The binder covered a stretch of cutinase surface made of helices and their neighboring loops, where nonpolar side chains lay among arginines and other polar residues. The binder was a 79-residue minibinder that met this surface with two helices and a C-terminal tail. Binding was never measured, and all structures and outcomes described here were computed.

Target sequence: MRVSIATLTILSFAHTLSAAPAVIEARATRNDLASGACKPYTLIFARGTLEPAGNLGSIGTPLVEALARVLPGGAGALAVQGVNYDADMQGAIRGGDPAGSRAMAALVNRACAKTKIILGGYSQGAQLVHNAVALLSAAEAKKIDAVVMFGDPKNGKALGKGVGPRSRTFCNAADVICKGRFQITAAHKTYANDCPKAASFIRSIVV

Starting binder sequence: MTEEEKAEAEKERLWKLVARLLDKLEAIYQRQVEELGEGSKAEREKALAKHQKEDEAVDAKYKKIFETIHRKFKELGVI

Modelled complex:
């Protein structure tokens, strides 16, 4: 009587999934204000049209990194909030997604009283910055300490409410988006290279 | 006329259509901003709720035009 107990435990490899894609999305998605953070500095940033998952996109992420390098206290002193909006073509044709614009304005008011507020936006995200400032009262807009915009379809239009002197726009000479033409070229896709200059400008205003 | 020339002409026609839509929709946005700029907190909250409903109606009204522009820009490699 041979008892072969072949206990071949089929070890399920269901645990083989890497967390790498989730880690990448988590770093590209920041909701520090939604989580109640109150830090010396707060970045509220809107990504561009059709940018992949995450609320910071291709310009917000390197801007956070550049700010962490130049702000007193580094990354620990910086709360980061991406604007949660669809970032679609319809919003861009509307002159900036209306719900996203209202969300950005509401985030300015959600930030704690002692933080320095930095608004940023790339492409449609820059349209959202213009729209959010217009939606805020003059008293609410005073809470905004610095603004940076990249590849701005509304380039040349005043922000108003006294915010303009605290703002800087990065527009490549060949980027026709900045001239009001709805065409995405290579010149519209290089603004990550301007993040160090944008961070230095922000530091010069808020520190 | 070459296929490249036809494609560039179509991009230009679409760009002009987008510019006209932006102009038409800008008037709605400017009125919404005016209604907010002069209100109390309660009046501003009521105005924002009204504007959200208005935005939904505008999106529904122009849905087919936005979808057509999006599709054509994809076909032409604009996006």
């Amino acid at each position: 009587m041979r008892v072969s107990i072949a206990t071949l435990t089929i070890l399920s490899f269901a645990h083989t999934l890497s967390a790498a894609p989730a880690v990448i999305e988590a770093r590209a998605t920041r909701n520090d204000l939604a989580s109640g953070a109150c830090k010396p500095y707060t970045l509220i940033f809107a990504r561009g049209t059709l940018e992949p998952a995450g609320n910071l996109g291709s310009i917000g992420t390197p801007l956070v990194e550049a700010l962490a390098r130049v702000l007193p206290g580094g990354a620990g002193a910086l709360a980061v909030q991406g604007v949660n909006y669809d970032a679609d073509m319809q919003g861009a044709i509307r002159g900036g997604d209306p719900a996203g614009s209202r969300a950005m304005a509401a985030l300015v008011n959600r930030a704690c009283a002692k933080t320095k507020i930095i608004l940023g936006g790339y492409s449609q995200g820059a349209q959202l910055v213009h729209n959010a400032v217009a939606l805020l009262s003059a008293a609410e807009a005073k809470k905004i300490d610095a603004v940076v915009m990249f590849g701005d379809p509304k380039n040349g239009k005043a922000l108003g409410k006294g915010v303009g002197p605290r703002s800087r726009t990065f527009c490549n000479a060949a980027d026709v988006i900045c001239k009001g033409r709805f065409q995405i070229t290579a010149a519209h896709k290089t603004y990550a290279n301007d993040c160090p200059k944008a961070a230095s400008f922000i530091r010069s205003i808020v520190v | 006329m070459t296929e490249e020339e036809k494609a560039e002409a179509e991009k230009e026609r679409l760009w002009k259509l987008v510019a006209r839509l932006l102009d038409k929709l800008e008037a709605i946005y400017q009125r919404q901003v005016e209604e907010l700029g002069e209100g109390s907190k309660a009046e501003r909250e009521k105005a924002l709720a009204k504007h959200q409903k208005e935005d939904e109606a505008v999106d529904a009204k122009y849905k087919k035009i936005f979808e057509t522009i999006h599709r054509k820009f994809k076909e032409l490699g604009v996006i």

Each mutant carried one mutation in the binder and was compared with its parent, the best design so far. Only mutations predicted to improve binding were carried forward.

## Leu21→Lys

Leu21, in the binder's first helix, rested against target Ile93. In short, Leu21→Lys was predicted to bind far worse. The mutant could not be placed reliably on the target, so its contacts were unknown. A charged amine was probably a poor replacement for leucine beside a hydrocarbon side chain.

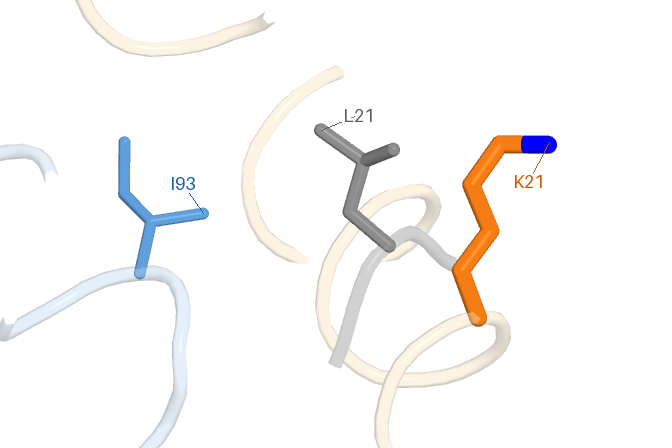
Leu21→Lys beside target Ile93, with the mutant overlaid on the earlier pose, the old side chain in gray, the new one in orange and the target residue in blue. Only one of the repeated predictions is pictured each time, with dashes for its possible hydrogen bonds; the text counts only contacts that most of the models share.

## Arg44→Ala

Arg44, in the binder's second helix, hydrogen-bonded to the backbone of target Leu135 and touched target Ser137. For the binder carrying Arg44→Ala, predicted association was strongly disfavored relative to the starting design. No dependable bound arrangement emerged. Alanine has neither the reach nor the side-chain donors of arginine, so the mutation may have removed an anchor.

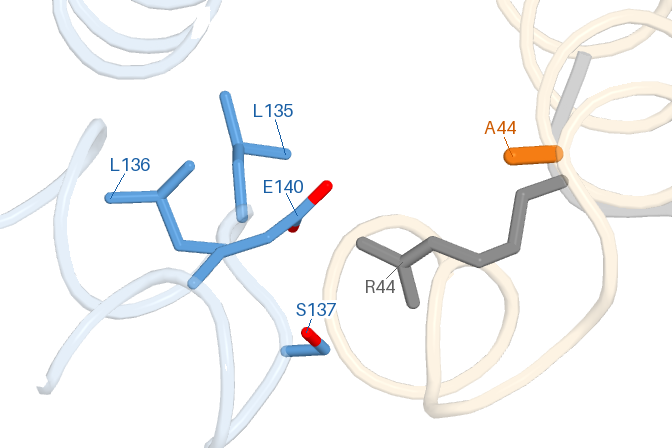
Arg44→Ala, overlaid on the earlier pose, with target Leu135, Leu136, Ser137 and Glu140.

## Asp59→Glu

Asp59, in the second helix, formed a salt bridge with target Arg94. The computed effect of Asp59→Glu on affinity was highly detrimental. Glutamate lost the bridge and instead lay against target Gln90, with a hydrogen bond involving the backbone. Since the charge was unchanged, the extra methylene group presumably made the side chain too long for this site.

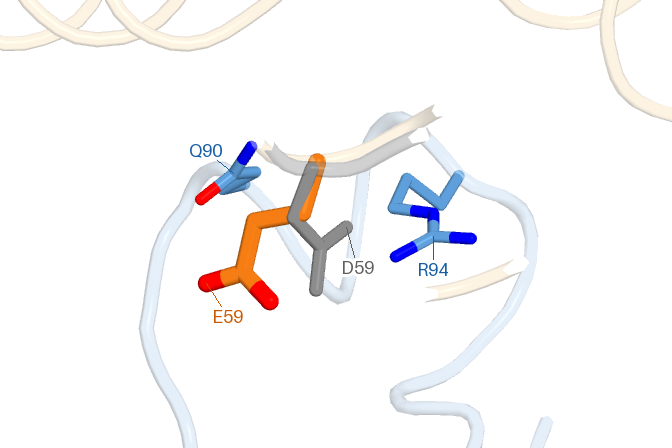
Asp59→Glu with target Gln90 and Arg94.

## Leu21→Gln

This mutant put a neutral amide in place of the leucine that touched target Ile93. The prediction for Leu21→Gln came down to worse binding. Glutamine made no lasting contact with the target. Together with the larger penalty for lysine, this suggested that the position needed a nonpolar side chain and tolerated charge especially poorly.

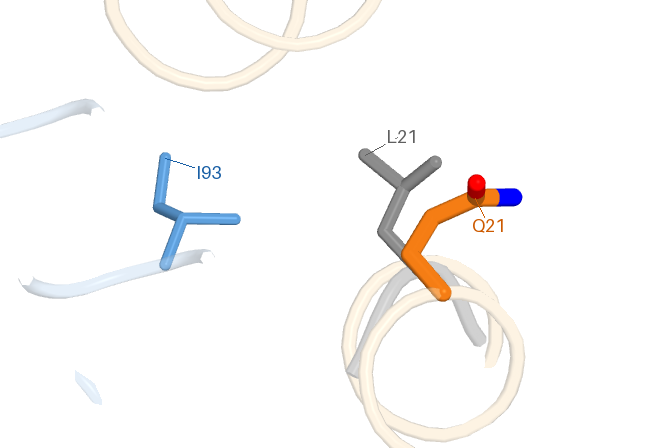
Leu21→Gln with target Ile93.

## Asp59→Ser

Here a small hydroxyl side chain replaced the aspartate paired with target Arg94. With Asp59→Ser, modelled association was on par with that of the starting design. Serine hydrogen-bonded to target Gln90 and Arg94, which may have made up for the salt bridge. Set beside the glutamate mutant, this implied that a short polar side chain mattered more than a negative charge.

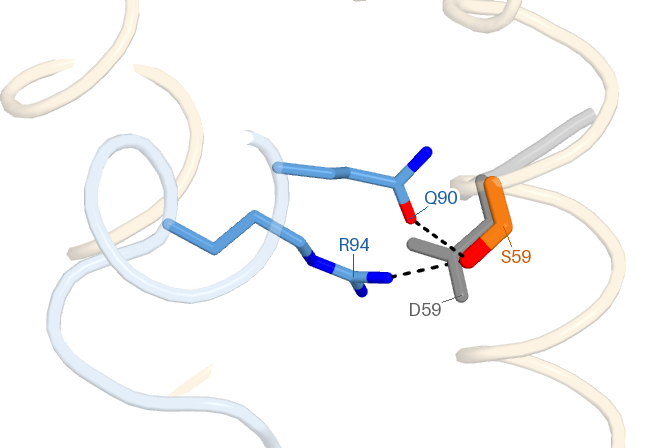
Asp59→Ser with target Gln90 and Arg94.

## Trp15→Asn

Trp15, in the first helix, lay against target Phe182. The expected effect of Trp15→Asn on affinity was beneficial, and the mutant became the best design so far. Asparagine touched target Arg181 and hydrogen-bonded to the backbone of target Phe182.

The binder's tail also changed partners. Its Val78 met target Phe182 and formed a backbone-to-backbone hydrogen bond with target Ile184, while its Ile79 left target Leu50 and met Ile184. Binder Val18 lost contact with target Ile93. Removing the bulky indole may have let the tail settle along this target loop.

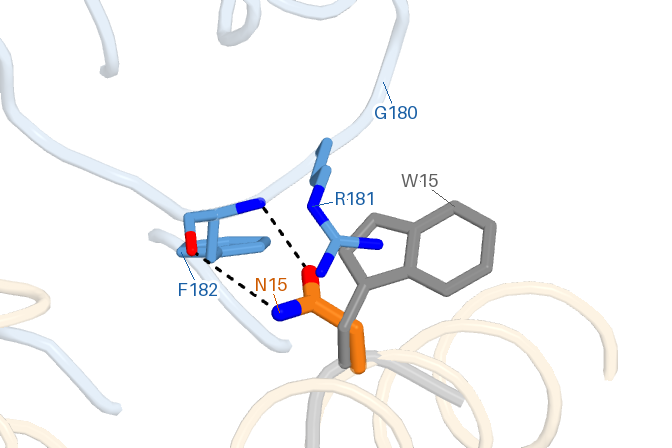
Trp15→Asn with target Gly180, Arg181 and Phe182.

## Leu22→Asp

Leu22, in the first helix, only grazed target Ile93, Arg94 and Gly95. In brief, Leu22→Asp was predicted to leave binding unchanged. Aspartate brushed the same residues, while binder Arg44 lost its contact with target Ser137. The position was probably peripheral enough for a carboxylate to remain solvated.

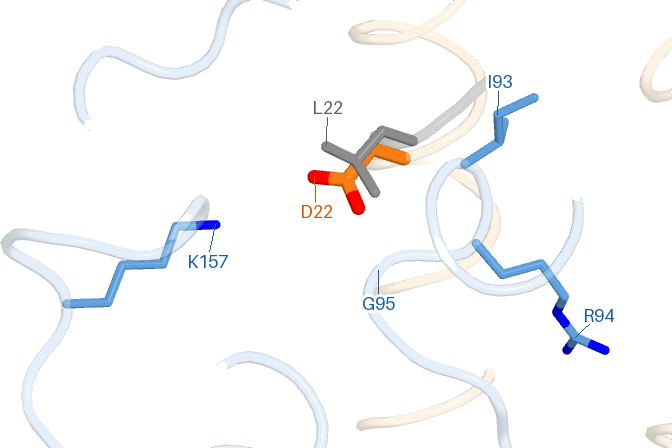
Leu22→Asp with target Ile93, Arg94, Gly95 and Lys157.

## Tyr29→Phe

Tyr29, in the first helix, sat against target Asn131 and Ala134 and hydrogen-bonded to the backbone of the former. For the binder carrying Tyr29→Phe, predicted association was favored over the best design so far, and the mutation was kept alongside Asn15. Phenylalanine gave up the hydrogen bond, retained both neighbors and also reached target Leu135. Without a hydroxyl to accommodate, the ring probably fitted this largely nonpolar patch more closely.

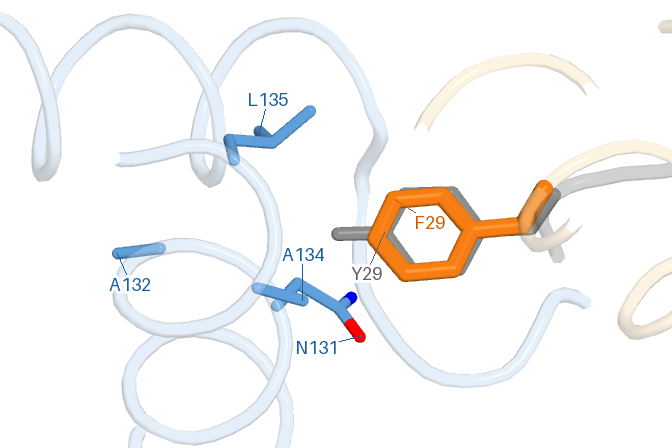
Tyr29→Phe with target Asn131, Ala132, Ala134 and Leu135.

## Leu36→Gln

Leu36, near the end of the first helix, touched target Leu135. No appreciable effect on affinity was expected from Leu36→Gln. Glutamine hydrogen-bonded to the backbone of that same residue, and binder Gln32 gained a hydrogen bond to target Arg102. The new polar contacts appeared to balance the lost nonpolar one.

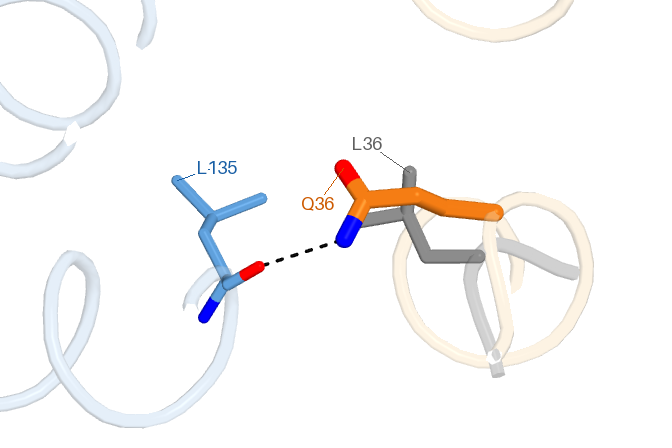
Leu36→Gln with target Leu135.

## Asp55→Asn

Asp55, in the second helix, formed salt bridges with target Arg94 and Arg102, shared a backbone hydrogen bond with the former and touched target Pro98. The short prediction for Asp55→Asn was no real change in binding. Asparagine kept only the proline contact, while binder Leu48 gained a backbone hydrogen bond with target Arg102. The bridges may have contributed little overall, because pairing charges also costs them favorable interactions with water.

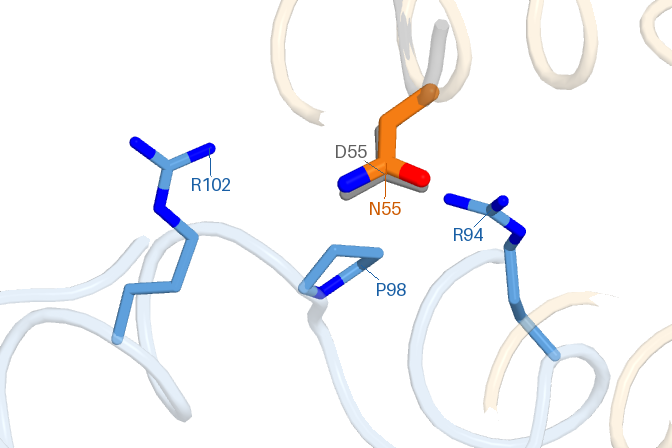
Asp55→Asn with target Arg94, Pro98 and Arg102.

## Leu25→Phe

Leu25, in the first helix, leaned on target Arg94. With Leu25→Phe, computed association was favored over the best design so far, and Phe25 was carried forward with Asn15 and Phe29. The ring contacted target Ile93 as well as Arg94. Its broader face probably covered more of the isoleucine and the adjacent arginine side chain than leucine could.

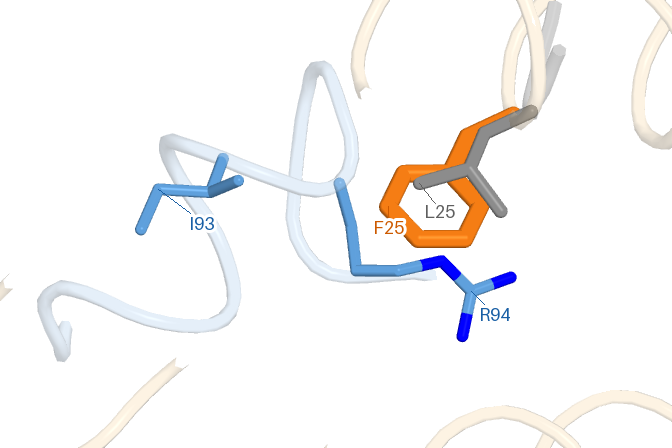
Leu25→Phe with target Ile93 and Arg94.

## Phe25→Pro

Proline next replaced the ring that spanned target Ile93 and Arg94. The predicted effect of Phe25→Pro on affinity was severely detrimental, so Phe25 stayed. Proline scarcely reached target Arg94. Binder Leu21, Glu26 and Gly77 lost their respective contacts with target Ile93, Lys154 and Gln183, although binder Val18 now met target Ile93 and binder Leu22 met target Arg94. Proline cannot donate a backbone hydrogen bond, and it probably distorted the helix as well as removing the aromatic surface.

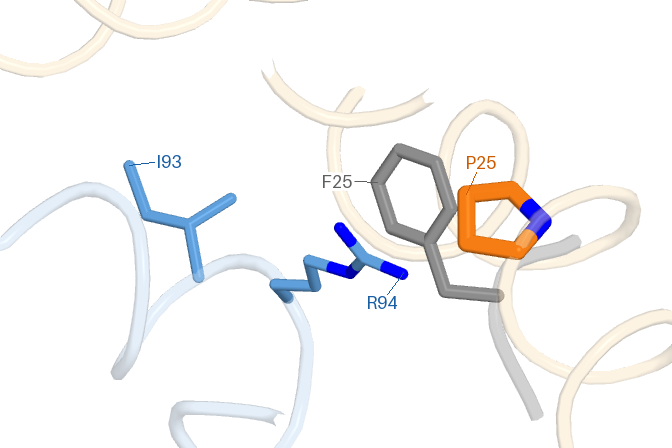
Phe25→Pro with target Ile93 and Arg94.

## Glu38→Leu

Glu38, in the loop between the binder's helices, touched target Ser137 and hydrogen-bonded to the backbone of target Ala138. Put briefly, Glu38→Leu was expected to bind about as well as its parent. Leucine found no consistent partner, and binder Leu36, Arg44 and Leu48 lost their respective contacts with target Leu135, Ser137 and Arg102. The contacts did not explain why these losses were tolerated.

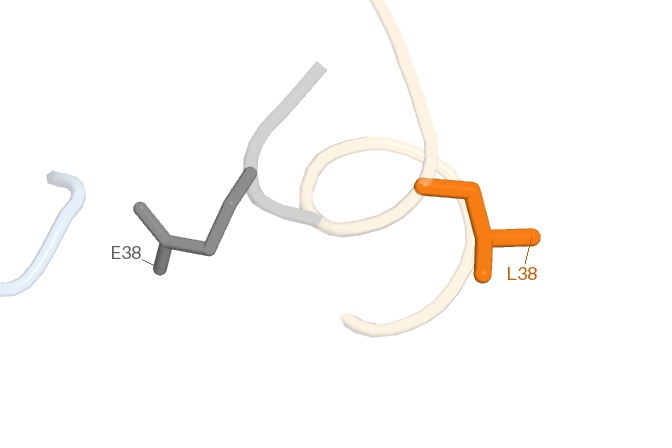
Glu38→Leu, with the earlier binder overlaid on the new pose and no target residue near enough to be drawn.

## Leu48→Lys

Leu48, in the second helix, lay alongside target Arg102. For the binder carrying Leu48→Lys, modelled association was level with the best design so far. Lysine did not stay in contact with the target. The original contact was probably minor, and the flexible lysine may have kept its charge away from the arginine.

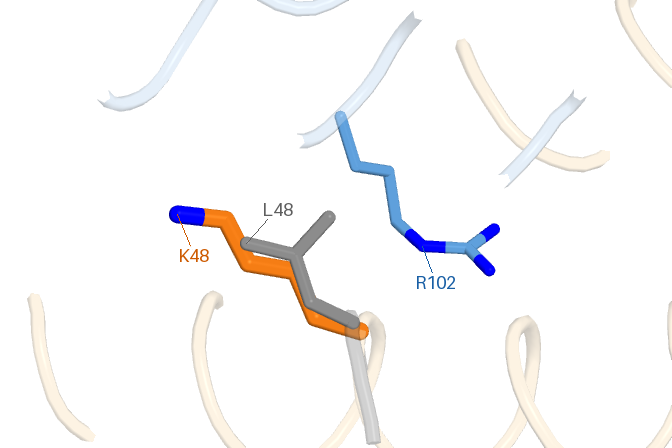
Leu48→Lys with target Arg102.

## Lys41→Ser

Lys41, early in the second helix, had no regular partner on the target. Lys41→Ser had essentially no computed effect on affinity. Serine had no partner either, as would suit a position outside the interface.

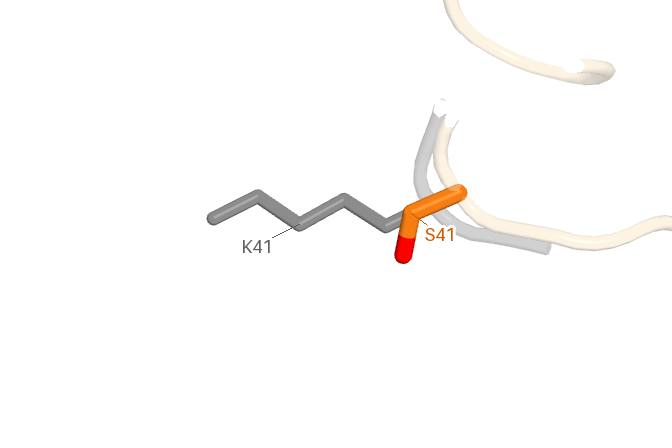
Lys41→Ser, with no target residue near enough to be drawn.

## Val58→Ala

Val58, in the second helix, rested on target Arg94. The prediction for Val58→Ala amounted to unchanged binding. Alanine only skimmed the arginine, binder Asp55 gained a backbone hydrogen bond with it, and binder Phe25 lost contact with target Ile93. These shifts may have offset one another, and the bulk of valine appeared dispensable.

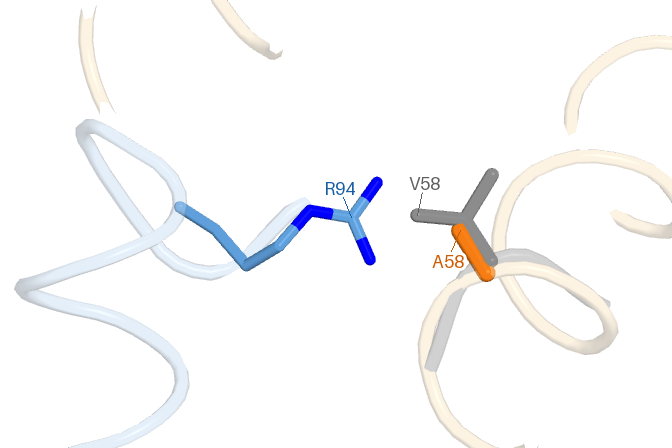
Val58→Ala with target Arg94.

## Leu22→Gln

In the best design so far, Leu22 was in contact with target Ile93. With Leu22→Gln, predicted association was on par with that design. Glutamine kept the contact and added a hydrogen bond to the backbone of target Ala92, perhaps merely replacing one to water. As with aspartate, the position accepted a polar residue without evident gain.

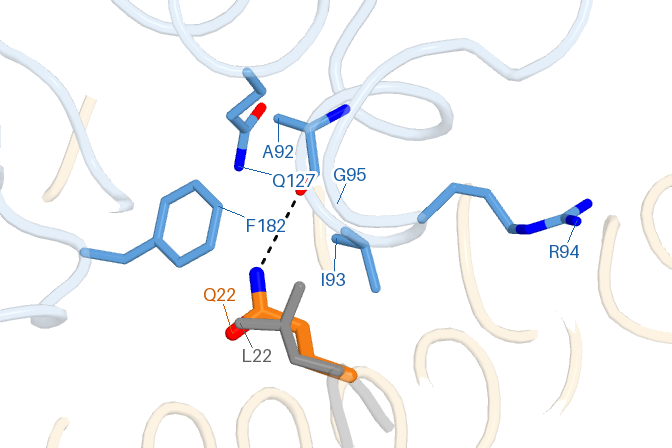
Leu22→Gln with target Ala92, Ile93, Arg94, Gly95, Gln127 and Phe182.

## The resulting design and the target's preferences

The best design overall combined Trp15→Asn, Leu25→Phe and Tyr29→Phe, and it was predicted to bind far better than the starting design.

Final binder sequence: MTEEEKAEAEKERLNKLVARLLDKFEAIFQRQVEELGEGSKAEREKALAKHQKEDEAVDAKYKKIFETIHRKFKELGVI

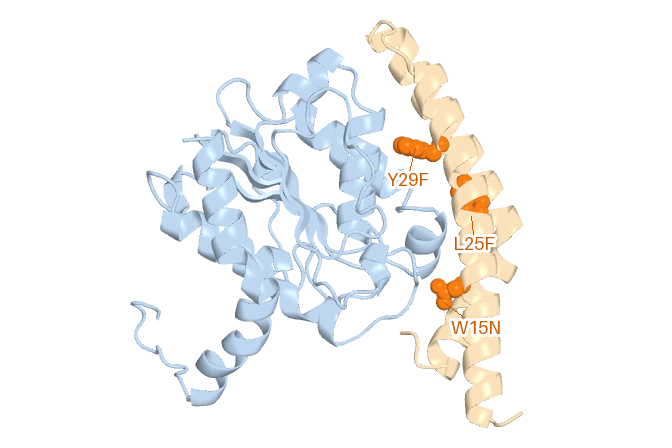
The whole final complex, with the target in pale blue, the binder in pale orange and the side chains that differ from the start as orange spheres.

The predictions favored nonpolar cover for two patches of the target. At target Ile93 and Arg94, this meant leucine at binder position 21 and phenylalanine at 25, accompanied by binder Phe66 and Ile69, which were never varied. At target Asn131, Ala134 and Leu135, phenylalanine was preferred to tyrosine at binder position 29.

The favored polar residues included binder Arg44, which in the final model reached the backbone of target Leu135 and paired with target Glu140. Binder position 15 did better with asparagine than tryptophan, with the tail lying along target Phe182 to Ile184. Binder position 59 suited a short polar residue, either aspartate or serine. Binder positions 22, 36, 38, 41, 48, 55 and 58 tolerated the single mutations tried, so a visible contact did not always mark a necessary side chain.

In the binder, the predictions argued against a polar or charged residue at 21, proline at 25, shortening Arg44 to alanine and lengthening Asp59 to glutamate.